Editing a nanobody against a SnoaL-like domain protein

A phenylalanine near the target's C-terminus stands out in this site, touched by the starting nanobody's CDR1 and CDR2 alike. The target is a SnoaL-like domain protein from Gimesia aquarii.

Target sequence: MTNRDLTLCFIERFCAGDVEGLVSILAENLQFRGPFHQFESREGYLTCLRHDPPVPSQFQVVSITESEDQVAVFFEYQKSNESVLIAQLFKCFDNQITEILLVFDGRGFVPD

Starting nanobody: EVQLVESGGGLVQAGGSLRLSCVASGISVATNQLAWYRQPPGNERDWVATIFNWLRFYADSVKGRFTVSRDNAKNTLYLQMNSLEPEDTATYYCWDNDNKIWGQGTLVTVSS

Structure prediction before any mutation:
Amino acid sequence: MTNRDLTLCFIERFCAGDVEGLVSILAENLQFRGPFHQFESREGYLTCLRHDPPVPSQFQVVSITESEDQVAVFFEYQKSNESVLIAQLFKCFDNQITEILLVFDGRGFVPD
Amino acid sequence: EVQLVESGGGLVQAGGSLRLSCVASGISVATNQLAWYRQPPGNERDWVATIFNWLRFYADSVKGRFTVSRDNAKNTLYLQMNSLEPEDTATYYCWDNDNKIWGQGTLVTVSS
């Protein structure tokens, strides 16, 4: 499985709300950084998701770029008549994701 | 009929904590974009936090102190407020952005 395929698998399972399907593709020592949360383990990340699972949603990849052990994915998450542009940078090792950086444009969720 | 009912407000000492609840009917807290606002005495209503699917957004004044969450089985939105300050004194409102519906509010008073 390529690093590209691994990160697409993550996004597909996440957007499908398949939290348990993430276990095998995430490293035990996963490092996650987002605008509101940080996790230093797979257990920490999955515990958070299990308490508040993603609702199944559609997405569309805008761009995916791979270099060495890193994959950068830009995708749009569909919300009724709107979309949210999301960027994630992944680091991969031994067919598992070891690091995730989450960045997104939150302006549609914050009033002026 | 869409209805949002807030509870959990009260009098609390500075440095204390409270958890507010917003029980929804006629909508799903799992799928809608929901928010907390607050109206300090004699002031306009200010945005506090937004929740949508896995996304969470916070006003700068509450980041690190407040956490928005939900329980989909109980159809309930929560606001956990820690390290409360007198400036957090306000009536807190639940807002459903999809239907443009307000709850009736719950009063939080933080004494010094």

That phenylalanine is F109; numbering is sequential along each chain and follows no antibody scheme. Every structure and outcome here is computed, and none is confirmed by experiment. Each step edits the parent, the best nanobody so far.

Step 1. Q: The edit is F to Y at position 57, in CDR2, where phenylalanine rests against target F36, F104, G106, F109 and V110. Keep or toss? A: Toss; predicted binding worsens sharply. No reliable pose emerges, perhaps because the added hydroxyl is hard to accommodate among these nonpolar neighbours in this parent.

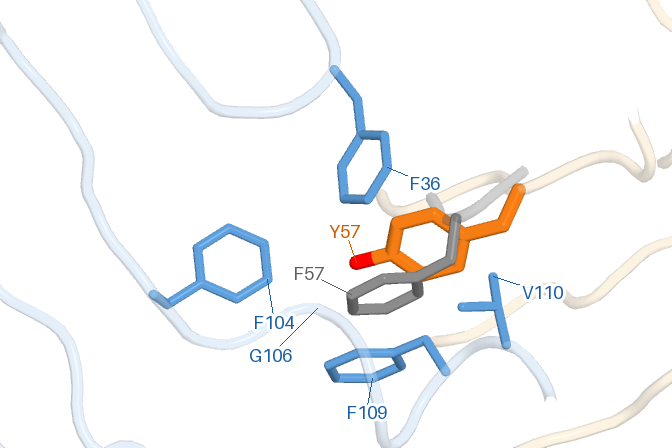
F to Y at position 57, with the old side chain gray, the new one orange, and target F36, F104, G106, F109 and V110 blue. The close-ups each come from a single predicted structure, whose polar contacts are dashed; some don't hold up in repeat predictions, and the text doesn't count them.

Step 2. Q: Facing that same patch, is F to W at position 57 an improvement or a regression? A: A predicted improvement, and this becomes the parent. Tryptophan gives up target V110, keeps the other neighbours and hydrogen-bonds to the backbone of target G106. Its broad ring and NH donor may explain the gain, though contacts also shift elsewhere.

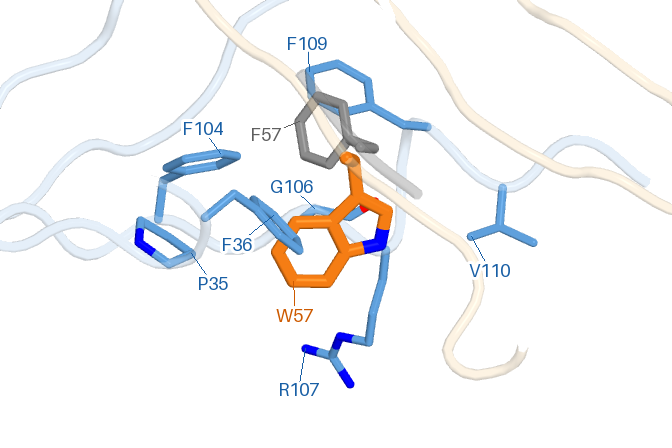
F to W at position 57, with target F36, F104, G106 and F109.

Step 3. Q: Binder F52, in CDR2, lies against target Y77, K79, V84 and F109. What is F to L at position 52 likely to do to binding? A: Enhance it, the prediction says, so leucine is carried forward. It retains all those partners but V84. A smaller, more flexible hydrophobic side chain may settle more easily among them.

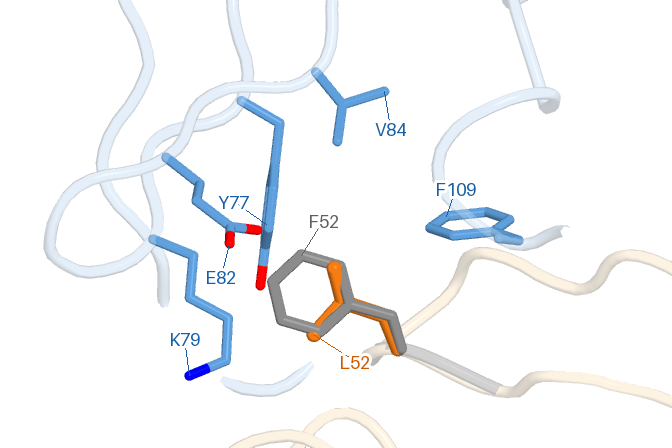
F to L at position 52, with target Y77, K79, V84 and F109.

Step 4. Q: Binder L55, in CDR2, nestles among target V84, I86, F104 and F109. L to E at position 55: keep or toss? A: Toss; modelled binding is far worse. The nanobody cannot be placed with confidence, probably because burying a carboxylate among hydrophobic residues is costly.

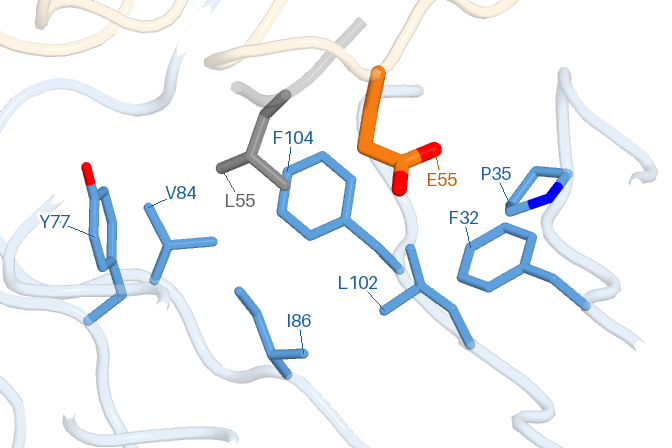
L to E at position 55, with target V84, I86 and F104.

Step 5. Q: Binder Y58, in CDR2, leans on target F36. Is Y to I at position 58 an improvement or a regression? A: Neither; predicted binding is on par, and the parent stays. Isoleucine still meets F36, which gains contact with binder R56 and loses it with binder W57 and K63. Nonpolar surface seems sufficient here, with or without a ring.

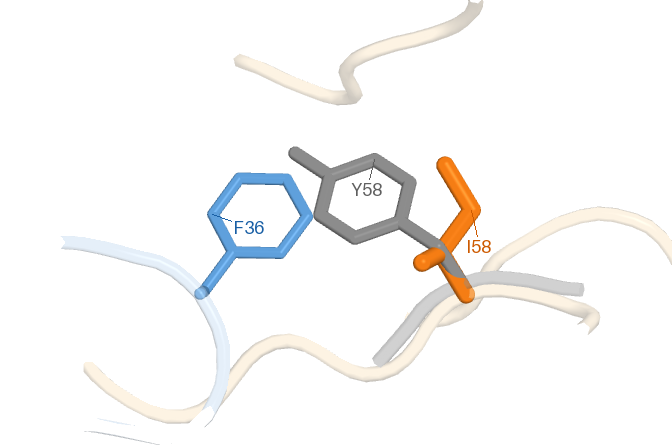
Y to I at position 58, beside target F36.

Step 6. Q: Binder L52 touches target Y77, K79 and F109. What is L to I at position 52 likely to do? A: Diminish predicted binding, so leucine stays. Isoleucine holds K79 and F109 but misses Y77, and binder W54 loses target F75. Since the two side chains are isomers, branching next to the backbone is the likely problem.

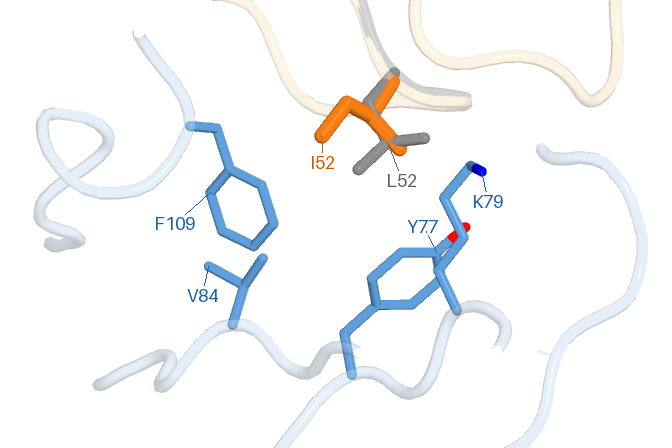
L to I at position 52, with target Y77, K79 and F109.

Step 7. Q: Take the same leucine, with the same neighbours. L to T at position 52: keep or toss? A: Toss; computed binding falls steeply, leaving no trustworthy pose. Threonine branches as isoleucine does but is smaller and polar, which plausibly adds lost hydrophobic contact to an awkward shape.

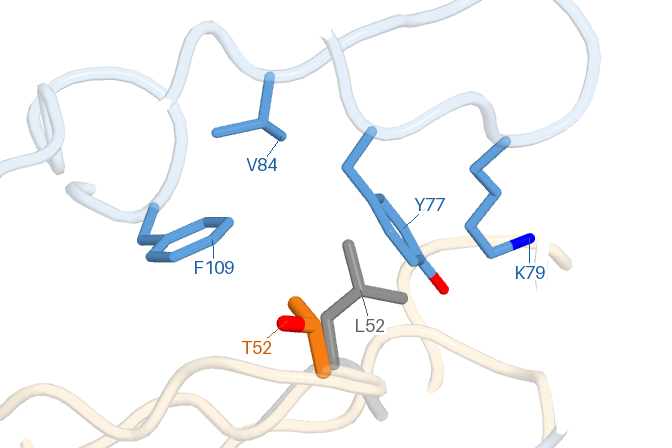
L to T at position 52, overlaid on the parent's pose, with target Y77, K79 and F109.

Step 8. Q: Again starting from leucine against target Y77, K79 and F109, is L to Y at position 52 an improvement or a regression? A: A predicted regression, so the parent stands. Tyrosine keeps those partners, adds target V84 and hydrogen-bonds to the K79 backbone. The contacts do not explain the loss, though phenylalanine also trails leucine, suggesting that a ring fits less comfortably.

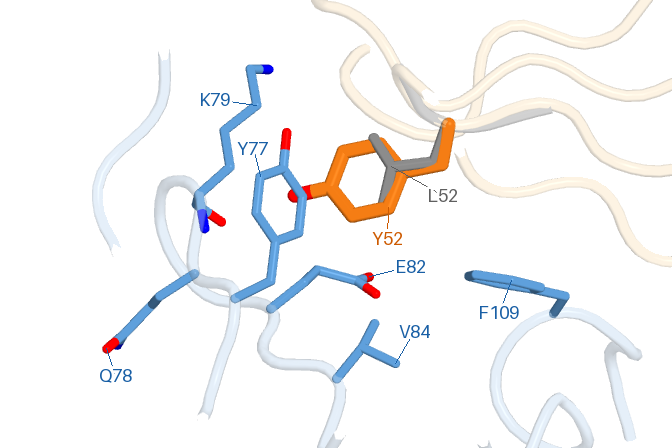
L to Y at position 52, with target Y77, K79, V84 and F109.

Step 9. Q: Binder L55 contacts target V84, I86, F104 and F109. What is L to G at position 55 likely to do? A: Greatly diminish predicted binding. No dependable complex appears. Glycine removes the side chain and loosens the backbone; together with the glutamate result, this suggests the spot needs hydrophobic filling.

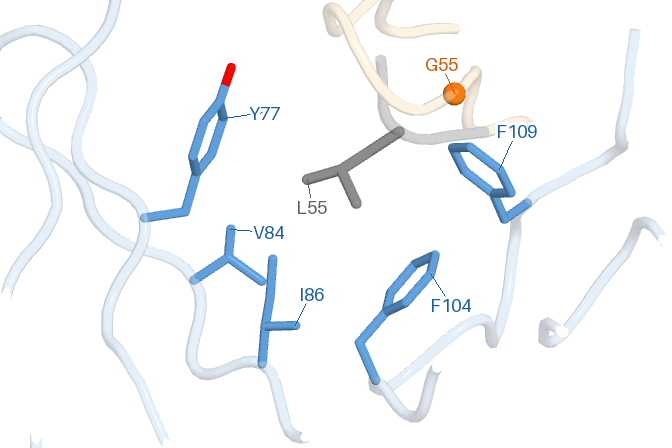
L to G at position 55, with target V84, I86, F104 and F109.

Step 10. Q: In CDR1, binder Q33 sits against target F109. Q to I at position 33: keep or toss? A: Toss; modelled binding worsens. Isoleucine still touches F109 and new contacts form elsewhere, but binder W54, L55 and W57 lose target F75, F109 and F36, respectively. The branched side chain may disturb how CDR2 sits.

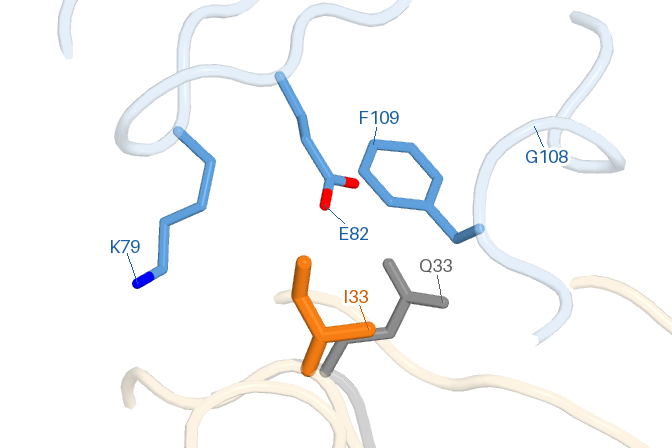
Q to I at position 33, with target K79, E82, G108 and F109.

Step 11. Q: Binder W54, in CDR2, spans target F14, P54, F75, Y77 and I86. Is W to L at position 54 an improvement or a regression? A: A large predicted regression, with no convincing placement. Leucine is hydrophobic too, but probably too small to bridge these residues.

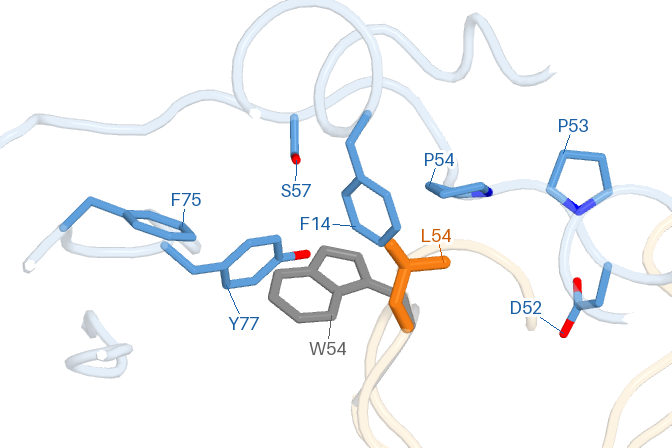
W to L at position 54, overlaid on the parent's pose, with target F14, P54, F75 and Y77.

Step 12. Q: Binder R56, in CDR2, forms a salt bridge with target D52. What is R to I at position 56 likely to do? A: Severely diminish computed binding. The pose becomes uncertain. Isoleucine cannot pair with aspartate, so the missing charge is the likely cause.

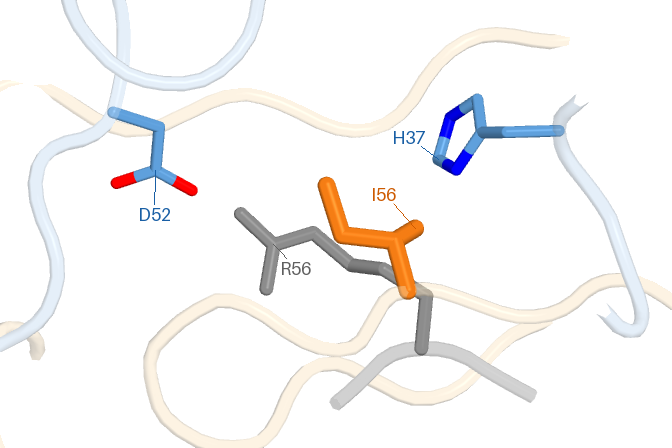
R to I at position 56, with target H37 and D52.

Step 13. Q: Return to binder W54, amid target F14, P54, F75, Y77 and I86. W to Y at position 54: keep or toss? A: Toss; expected binding is much worse, and no pose is credible. With leucine also failing, the pocket appears to need tryptophan's size and shape, beyond mere aromatic or hydrophobic character.

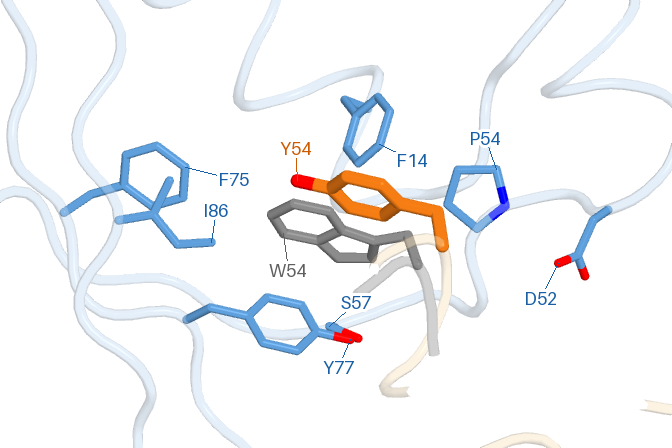
W to Y at position 54, with target F14, P54, F75, Y77 and I86.

Step 14. Q: Binder W57 now touches target P35, F36, F104, G106 and F109 and hydrogen-bonds to the G106 backbone. Is W to Y at position 57 an improvement or a regression? A: A predicted improvement, and the new parent. Tyrosine drops P35 and that hydrogen bond but reaches target V110, while binder Q33 gains a hydrogen bond to the backbone of target G108. This variant differs from the one in step 1 only by leucine at position 52, so tyrosine's value depends on that residue. Perhaps leucine lets the loop settle in a way that accommodates the hydroxyl.

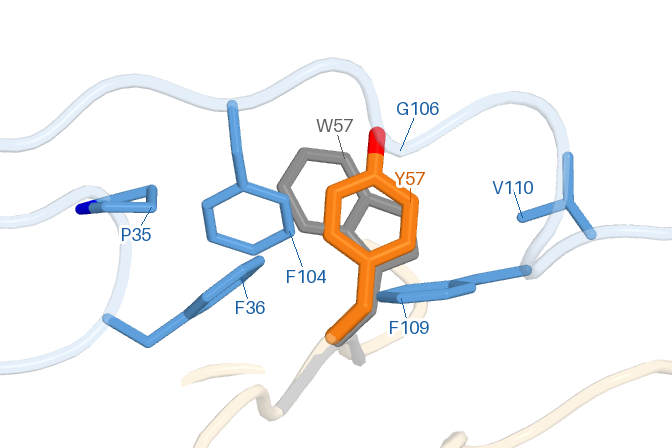
W to Y at position 57, with target F36, F104, G106, F109 and V110.

Step 15. Q: Binder Y58 still rests on target F36. What is Y to R at position 58 likely to do? A: Diminish predicted binding drastically. No reliable arrangement is found. Since isoleucine is tolerated in an earlier parent, the trouble is probably a long, charged side chain at a nonpolar contact.

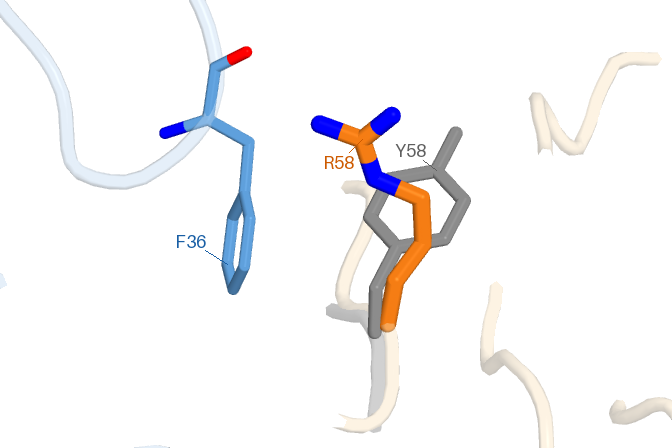
Y to R at position 58, overlaid on the parent's pose, beside target F36.

Step 16. Q: Binder T50, in CDR2, touches target F109 and hydrogen-bonds to its backbone. T to L at position 50: keep or toss? A: Toss; modelled binding is far worse, and the pose is left in doubt. Leucine lacks the hydroxyl and adds bulk, so a lost bond, crowding or both may be responsible.

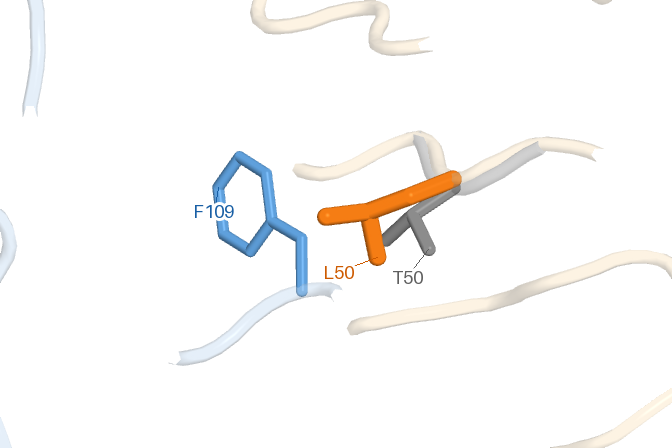
T to L at position 50, beside target F109.

The best design is the one from step 14. Relative to the start, it carries F to L at position 52 and F to Y at position 57, the latter reached by way of tryptophan. Its predicted binding is far better than the starting nanobody's, with moderate confidence in the modelled interface.

Final nanobody: EVQLVESGGGLVQAGGSLRLSCVASGISVATNQLAWYRQPPGNERDWVATILNWLRYYADSVKGRFTVSRDNAKNTLYLQMNSLEPEDTATYYCWDNDNKIWGQGTLVTVSS

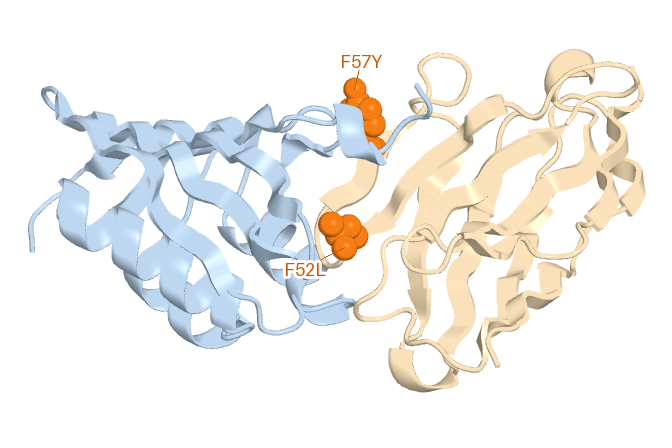
The whole final complex, with the target pale blue, the binder pale orange and the side chains that differ from the start as orange spheres.

So what does this target want from a binder? The predictions favor an interface carried by CDR2, with a closely fitted hydrophobic core: tryptophan at 54 against target F14, P54, Y77 and I86, leucine at 55 against target V84, I86, F104 and F109, and leucine at 52 beside target Y77, K79 and F109. Position 57 suits an aromatic ring, tyrosine when 52 is leucine and tryptophan when it is phenylalanine. Position 58 accepts tyrosine or isoleucine against target F36.

Around that core, the predictions favor polar partners: threonine at 50 and glutamine at 33 for the target backbone at F109 and G108, and arginine at 56 for target D52. They argue against making those three hydrophobic, putting glutamate at 55 or arginine at 58, shrinking 54 or 55, and placing a ring or a beta-branched side chain at 52.